The target is the DUF6572 domain-containing protein from Bacillota.

Target sequence, possibly a single domain: MSVAEINQVDAMGISKDGKGLILMISDHLDWNNEAEHLFLLQEKINAYLGYIEANEFLDVYPNLKFEYYIIELHFKYPITTNCWRFIKAINTQLEEFCIKVTYKVEV

Starting minibinder: MSEFEKSLKEMMEISINLMEQFLEKNIDKLSDEEIDEILDEYADYFFENFPAVKFGEAIEKKPKAVDREKEKKIMLEALRKVVKRLKKKLKQ

In silico complex, binder last:
């Protein structure tokens, strides 16, 4: 997670069906300071939403149109209950925009 | 809209719980004035920065779901109840 580059995407790719754009966030923070961690995660998600709104992916994939967007969170550490609740609430809010937040936890 | 309001209330509850965790560790080190400032700024941040508001404002399609003045008052009242409860615990 980079707080210094608000409009940078850590990685992105095209979904297997070719219709979606996947934007990836790397989160290497532990959960010892849960409030600060979730604050930074929200800020990073907001930055990715701005990237999507501005169609900045056209610099990488010119002439492509996407039907949906996935913000994929890659956590080094297992998430907390509050993080899970946060992701669920965000997904409810973003559903009408065809944007979904998903997550994976490293083993 | 109704679904939006439910998700906003869920996020507000999470945010209040996180502030309670912060205050549990720090309230004995803070003046009443510092606490008031922290709560006010925290509530402002919450209503300015949850993702659906930020994205909806950018694309001008956001559903109009929130009377921010009213909802901020509700959030602040809940946060002040947390402060009162925690201060009572410290004196027991």
């Amino acid at each position: 997670m980079s707080v210094a580059e608000i409009n940078q995407v850590d990685a992105m790719g095209i979904s297997k069906d070719g219709k979606g754009l996947i934007l990836m966030i790397s989160d290497h923070l532990d959960w010892n300071n849960e409030a600060e961690h979730l604050f930074l995660l929200q800020e990073k998600i907001n930055a990715y939403l701005g990237y999507i709104e501005a169609n900045e992916f056209l610099d990488v994939y010119p002439n492509l149109k996407f039907e949906y967007y996935i913000i994929e969170l890659h956590f080094k550490y297992p998430i907390t209950t509050n993080c899970w609740r946060f992701i669920k609430a965000i997904n409810t809010q973003l559903e009408e925009f065809c944007i979904k937040v998903t997550y994976k936890v490293e083993v | 809209m109704s679904e939006f309001e439910k998700s906003l209330k869920e996020m507000m509850e999470i945010s209040i719980n996180l502030m309670e965790q912060f205050l549990e560790k720090n309230i004995d080190k803070l003046s009443d004035e510092e606490i008031d400032e922290i709560l006010d700024e925290y509530a402002d941040y919450f209503f300015e920065n949850f993702p659906a508001v930020k994205f909806g404002e950018a694309i001008e399609k956001k559903p109009k779901a929130v009377d921010r003045e009213k909802e901020k008052k509700i959030m602040l009242e809940a946060l002040r109840k947390v402060v009162k409860r925690l201060k009572k615990k410290l004196k027991q």

Every structure and every effect on binding described here is computed, not measured.

## Mutant 1: Four scattered sites

The mutations are K25→R, Y45→F, F50→P and I59→S. Binder Y45 rests on target F39 and hydrogen-bonds to target E43, while I59 lies against target E53 and F97. K25 only grazes target N32, and F50 target N46 and Q93.

The set is predicted to weaken binding greatly, leaving the starting design as the incumbent. No reliable complex emerges. The missing tyrosine hydroxyl, a loop constrained by proline and the loss of isoleucine's nonpolar surface are all plausible causes.

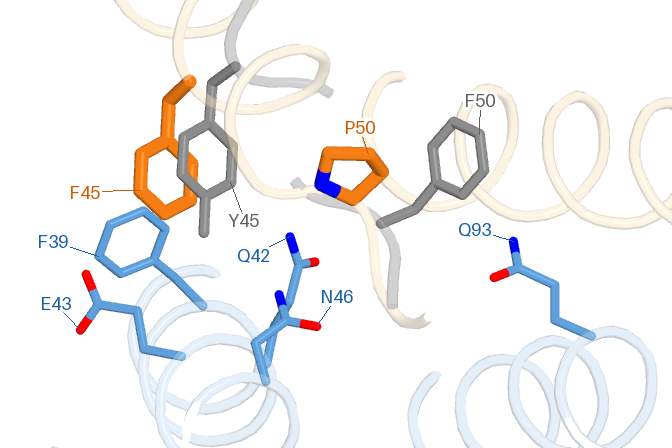
Y45→F and F50→P, with old side chains in gray, new ones in orange and target F39, Q42, E43, N46 and Q93 in blue. The close-ups each come from a single predicted structure, whose polar contacts are dashed; some don't hold up in repeat predictions, and the text doesn't count them.

## Mutant 2: Two aromatic residues

Y45→V removes the ring that meets target F39 and E43, and F50→Y adds a hydroxyl near target Q93. Predicted binding is again much weaker, with no dependable pose. Valine is probably too short to replace tyrosine and cannot donate its hydrogen bond, though the loop mutation may contribute.

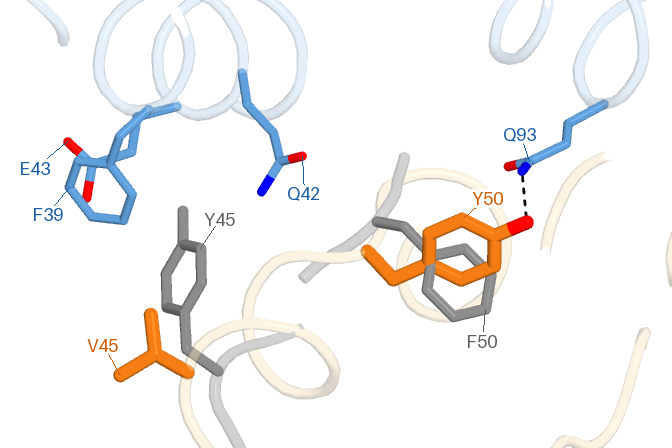
Y45→V and F50→Y beside target F39, Q42, E43 and Q93.

## Mutant 3: Four nonpolar residues

F4→N, M11→K and I14→W alter a face of the first helix that covers target N82, R85, F86, A89 and Q93. F55→V shrinks a residue nestled among target L49, I52, E53, F97 and I99.

Together they are predicted to weaken binding severely, and the binder cannot be placed with confidence. A charge against target F86 or a cavity where the binder's F55 ring sits could each be costly.

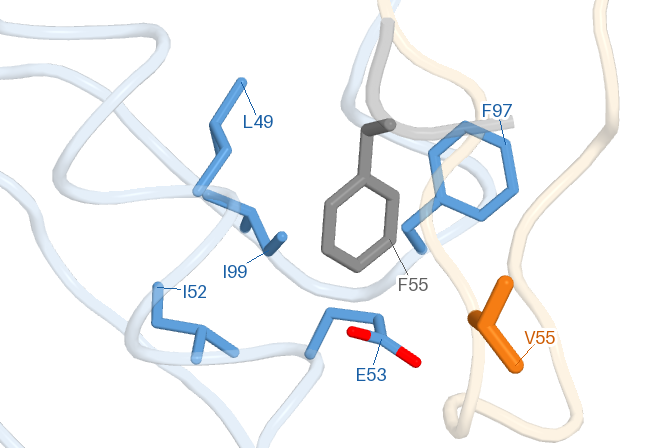
F55→V, laid onto the incumbent's pose, among target L49, I52, E53, F97 and I99.

## Mutant 4: Late in the first helix

L18→F enlarges a residue touching target E34, A35 and L38, and Q21→R replaces a hydrogen-bond partner of that glutamate. Binding is predicted to be essentially unchanged, so the incumbent stays.

The phenylalanine keeps leucine's partners, and the arginine forms a salt bridge with target E34. Any gain may be offset along the helix, where contacts with target N82, F86 and A89 are lost.

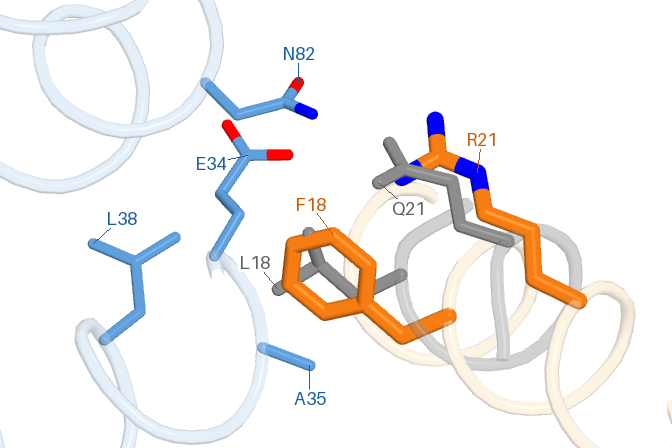
L18→F and Q21→R with target E34, A35, L38 and N82.

## Mutant 5: Two polar residues

E13→D shortens a side chain salt-bridged to target R85, and N17→T replaces one hydrogen-bonded to target N82. The pair is predicted to strengthen binding, and both mutations pass into the new incumbent.

Binder D13 keeps the salt bridge, whereas T17 merely brushes target N82. Aspartate may make the ion pair with less flexibility to give up, but the contacts alone do not explain the gain.

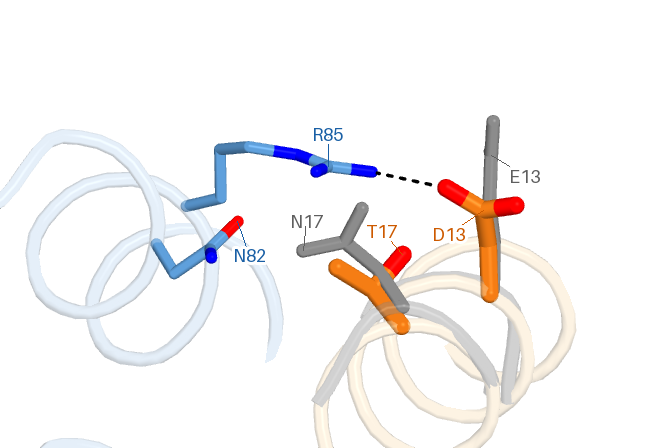
E13→D and N17→T facing target N82 and R85.

## Mutant 6: Four new rings

This mutant combines E3→F, L18→H, P51→W and I59→Y. In the incumbent, E3 skims target T92, L18 meets target E34, A35 and L38, P51 sits on target I90, and I59 touches target E53 and F97.

A large weakening of binding is predicted. The binder adopts another pose, with H18 against target P78 and the other new rings lacking stable partners. The original arrangement probably cannot accommodate all these shapes.

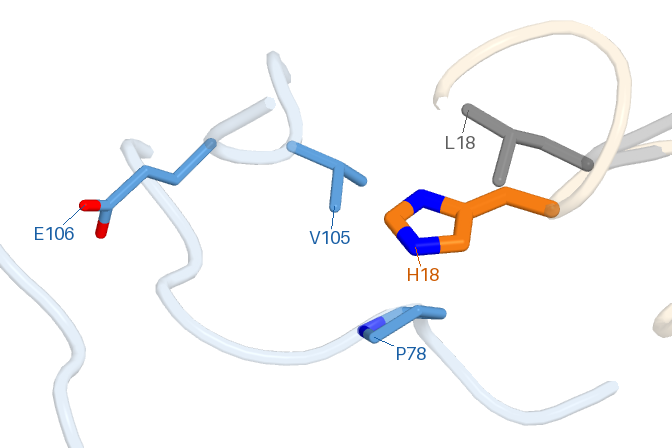
L18→H near target P78, V105 and E106, with the old binder laid onto the new pose.

## Mutant 7: Positions 4 and 58

F4→L trims the residue lying on target Q93, while A58→H enlarges one lying on target E53. These mutations are predicted to weaken binding.

The leucine hardly reaches its partner, and the histidine finds no lasting contact. Binder S7 gains hydrogen bonds to target Q93 and the A89 backbone, but these apparently do not repay the lost packing.

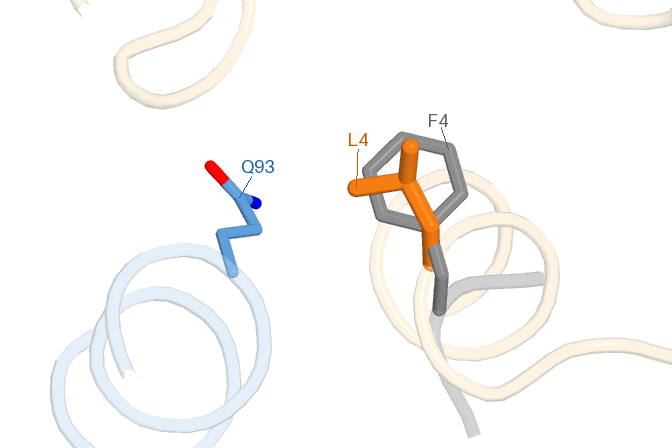
F4→L next to target Q93.

## Mutant 8: Between the second and third helices

The mutations are N49→H and A52→S. Binder N49 makes a backbone hydrogen bond to target N46, and A52 makes one to target Q93 while also resting against it.

Modelled binding weakens sharply. H49 preserves its bond, but S52 is left almost out of contact with the target glutamine. A hydroxyl may suit this close approach less well than a methyl group, although the histidine could share the blame.

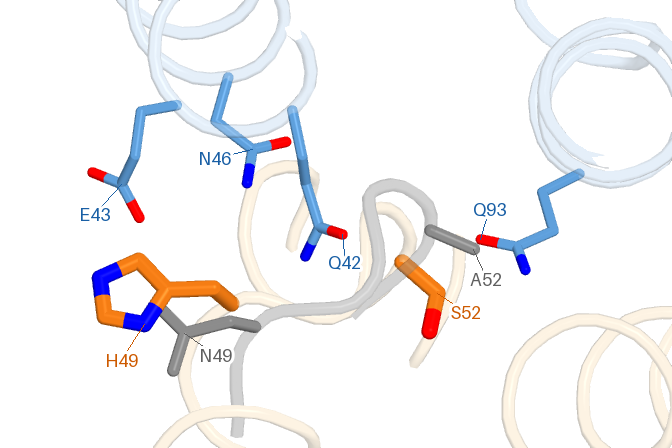
N49→H and A52→S with target Q42, E43, N46 and Q93.

## Mutant 9: Across three helices

E10→S, Q21→F and Y45→E replace the binder's polar partners for target R85, E34 and E43, respectively. F55→L removes the ring from the target patch around L49 and F97.

The combination is predicted to weaken binding greatly and yields no trustworthy pose. Besides giving up polar pairings, it would put a carboxylate beside target E43, where repulsion is likely.

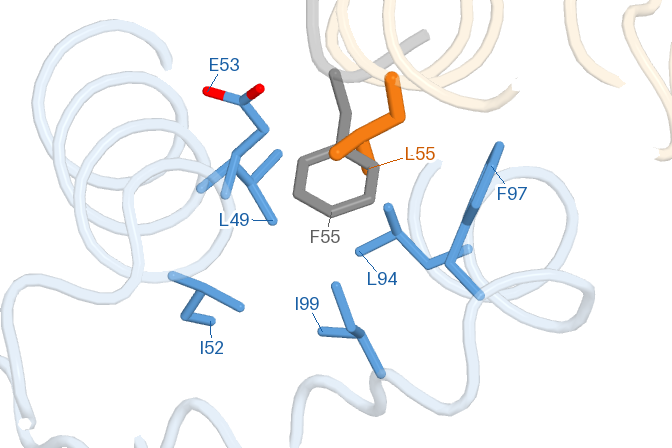
F55→L amid target L49, I52, E53, L94, F97 and I99.

## Mutant 10: Peripheral sites

Here E3→K, T17→N, K61→R and V82→I come together. Binder E3 and T17 lightly touch target T92 and N82, K61 forms a salt bridge with target E96, and binder V82 has no stable target partner.

Binding is expected to be far weaker. K3 pairs with target E95 and N17 regains its hydrogen bond, but R61 trades the salt bridge for contact with target F97, and Q21 releases target E34. The new polar links may be worth less than the old.

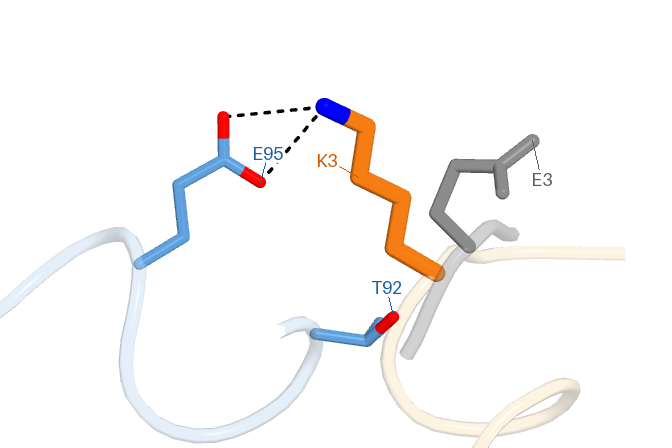
E3→K beside target T92 and E95.

## Mutant 11: Larger aromatics and a threonine

The mutations are L8→T, I14→Y, F50→Y and F55→W. Binder L8 and F50 graze target Q93, I14 lies on target R85 and F86, and F55 occupies the patch around target L49 and F97.

Predicted binding weakens drastically, and no clear pose remains. Crowding at binder positions 14 and 55 is a reasonable guess, since an already fitted site may have no room for a larger ring.

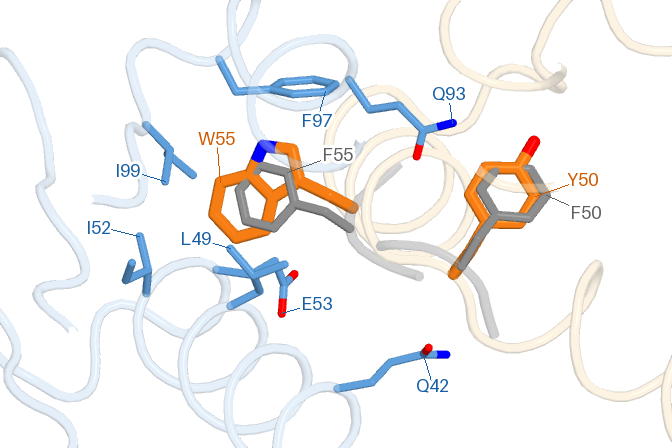
F55→W and F50→Y with target residues including L49, I52, Q93 and F97.

## Mutant 12: Three charges and a ring

This mutant carries F4→I, E10→W, D13→E and K64→H. Both binder acids form salt bridges with target R85, while F4 touches target Q93 and K64 just reaches target E96.

The prediction is much weaker binding, without a reliable complex. Tryptophan cannot supply glutamate's charge and may be too bulky beside target A89, but its effect is not isolated.

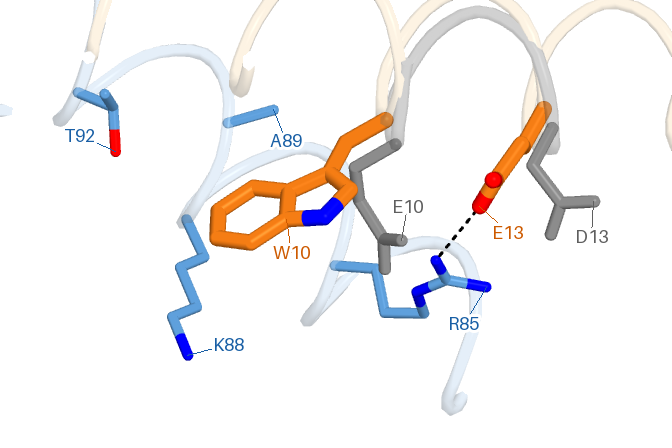
E10→W and D13→E opposite target R85, K88, A89 and T92.

## Mutant 13: Positions 10 and 51

E10→I replaces an acid that contacts target R85 and A89, and P51→M replaces the proline resting on target I90. The two are predicted to weaken binding substantially.

I10 keeps only the alanine contact. M51 spreads over target Q42, I45, N46 and I90, while binder K54 loses touch with N46. The wider contact apparently cannot make up for a lost salt bridge, or for proline's rigidity at the start of the third helix.

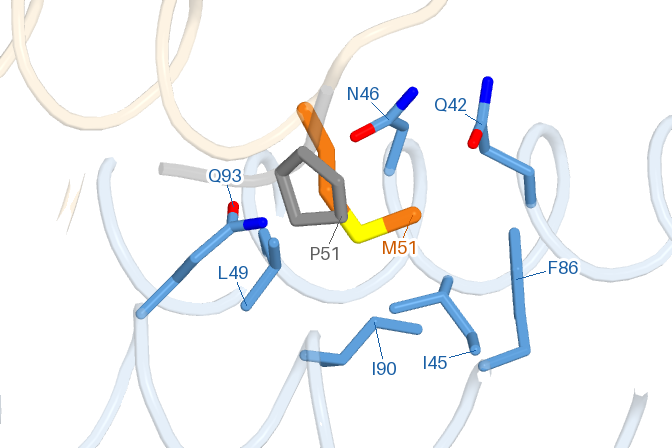
P51→M among target residues including Q42, I45, N46 and I90.

## Mutant 14: Two longer side chains

D13→E lengthens a partner of target R85, and A52→K puts a long, charged residue where alanine meets target Q93. Computed binding is far weaker.

E13 now scarcely touches the arginine, and K52 leaves the glutamine for a glancing contact with target N46. Lysine may not fit, shifting the binder enough to alter contacts along its first helix too.

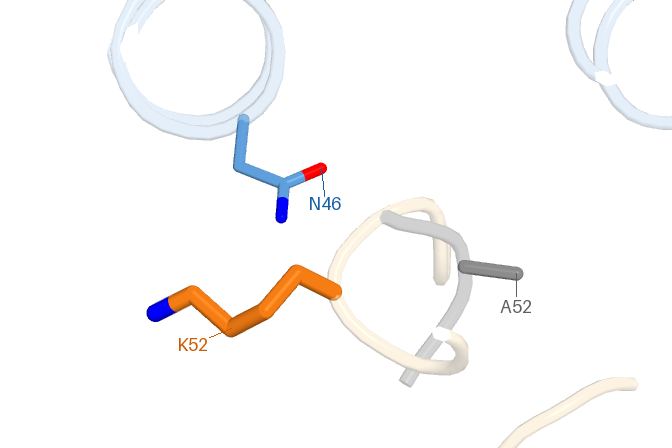
A52→K near target N46, with the old binder laid onto the new pose.

## Mutant 15: Three close substitutes and a serine

The mutations are D13→E, Y42→F, E48→D and P51→S. Binder D13 pairs with target R85 and P51 sits on target I90, while Y42 and E48 have no persistent target contacts.

This set is predicted to weaken binding markedly. The salt bridge at position 13 fades, and neither S51 nor D48 holds a partner. F42 reaches target F39, but binder Y45 loses it. Serine probably replaces neither proline's nonpolar surface nor its backbone constraint.

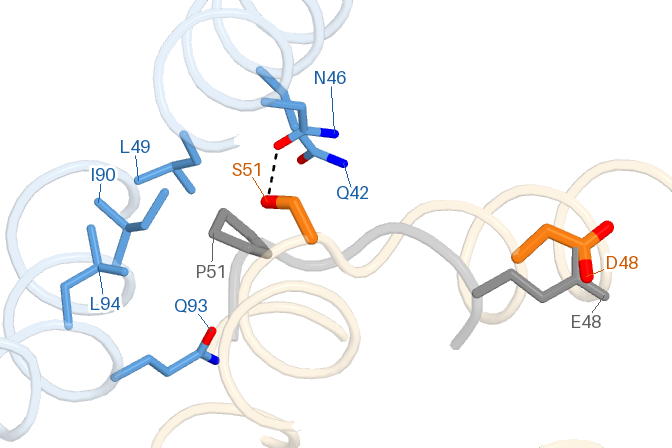
P51→S and E48→D with target residues including Q42, N46, I90 and Q93.

## Mutant 16: Two acids and two loop residues

E20→D, E37→K and A65→S affect binder residues without stable target contacts, and F50→M changes a loop residue that only brushes target Q93. The mutant is predicted to strengthen binding and becomes the incumbent, with all four mutations retained.

M50 settles against target Q93, as does binder S7, which also hydrogen-bonds to it, although A52 loses its backbone bond there. Binder M11 now reaches target I90. Flexible methionine may fit better than a rigid ring, but the other mutations could act through charge or conformation.

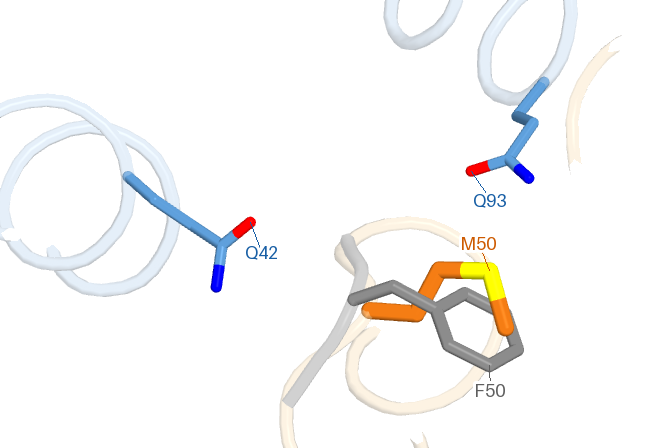
F50→M beside target Q42 and Q93.

## Mutant 17: An amide and an isomer

E10→Q neutralizes a salt-bridge partner of target R85, and L18→I reshapes the residue on target E34, A35 and L38. A steep weakening of binding is predicted.

Q10 retains only target A89, and I18 loses target E34. Since neither residue changes much in size, charge at the first site or branching at the second probably matters.

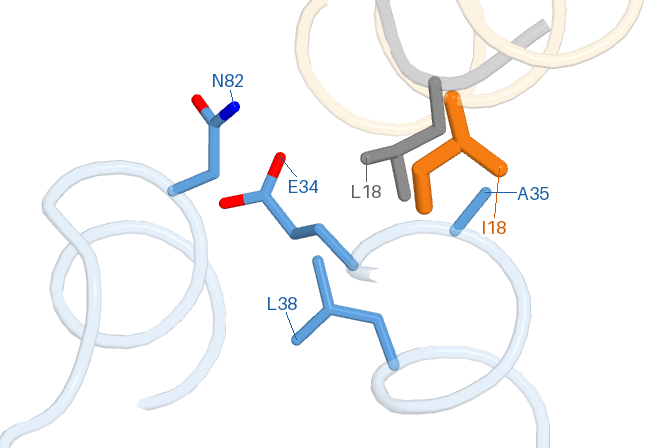
L18→I with target E34, A35, L38 and N82.

## Mutant 18: A lysine and a proline

E3→K reverses a charge near target T92, and A58→P replaces the alanine against target E53. Binding is predicted to weaken greatly.

K3 again forms a salt bridge with target E95, but P58 has no steady partner, and the first helix loses contacts with target E34, A89 and I90. Proline, lacking an amide hydrogen, may distort the third helix, and the charge reversal may carry its own cost.

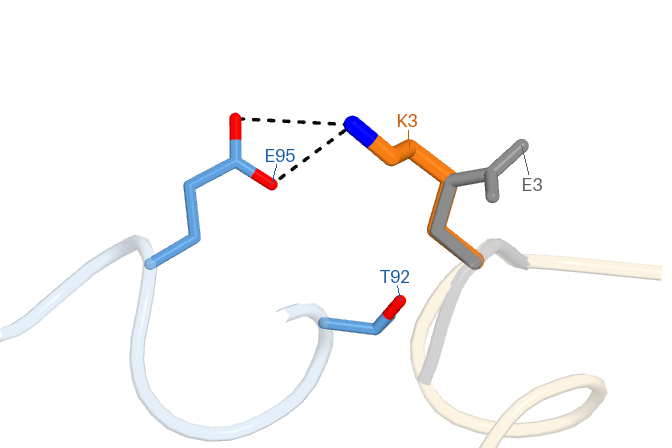
E3→K with target T92 and E95.

## Mutant 19: Mainly the third helix

T17→Y accompanies A52→L, F55→L and I59→R. Binder T17 skims target N82, A52 touches target Q93, F55 contacts target L49, I52, E53, F97 and I99, and I59 shares target E53 and F97.

The mutant is predicted to weaken binding. L52 adds target F97 and R59 gains a salt bridge with target E53, while Y17 makes only faint contacts. L55, however, keeps just target F97, and D13 loses its salt bridge. These losses likely outweigh the gains.

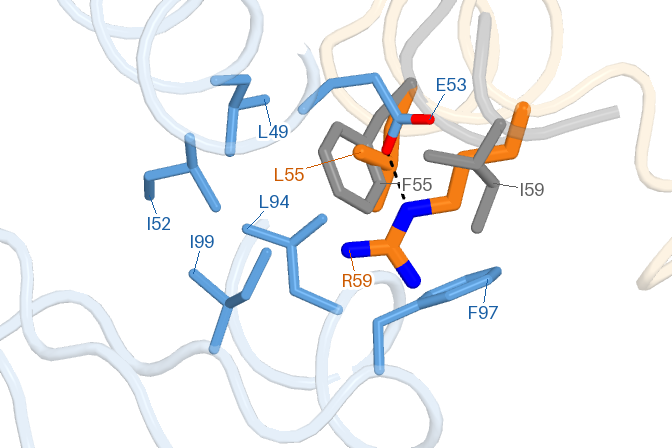
F55→L and I59→R against target L49, I52, E53, L94, F97 and I99.

## What the target asks of a binder

The best design is mutant 16, carrying E13→D, N17→T, E20→D, E37→K, F50→M and A65→S. Together these are predicted to strengthen binding greatly over the start, with a confidently modelled interface.

Final sequence: MSEFEKSLKEMMDISITLMDQFLEKNIDKLSDEEIDKILDEYADYFFENMPAVKFGEAIEKKPKSVDREKEKKIMLEALRKVVKRLKKKLKQ

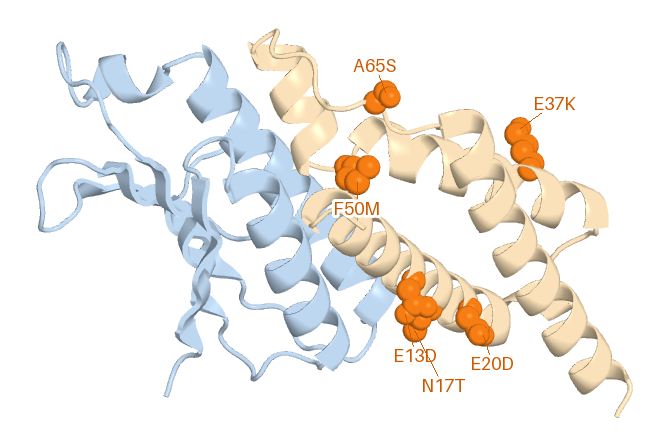
The final complex, with the target in pale blue, the binder in pale orange and side chains that differ from the start as orange spheres.

On the binder's first helix, the predictions favor glutamate at 10 and aspartate at 13 to engage target R85, nonpolar M11 and I14 over target F86, and leucine at 18 against target A35 and L38, where phenylalanine also seems tolerated. Binder F4, S7, M50 and a small A52 gather around target Q93, and Y45 offers a ring to target F39 and a hydrogen bond to target E43. On the third helix, they favor proline at 51 against target I90 and phenylalanine at 55 in the patch formed by target L49, I52, F97 and I99, supported by binder A58 and I59.

Because every mutant carries several mutations, these preferences are inferences. The predictions disfavor designs that remove the charge at binder position 10, replace Y45 or P51, resize F55, or put polar or bulky residues at 52 and 58, even when a new salt bridge or hydrogen bond appears elsewhere.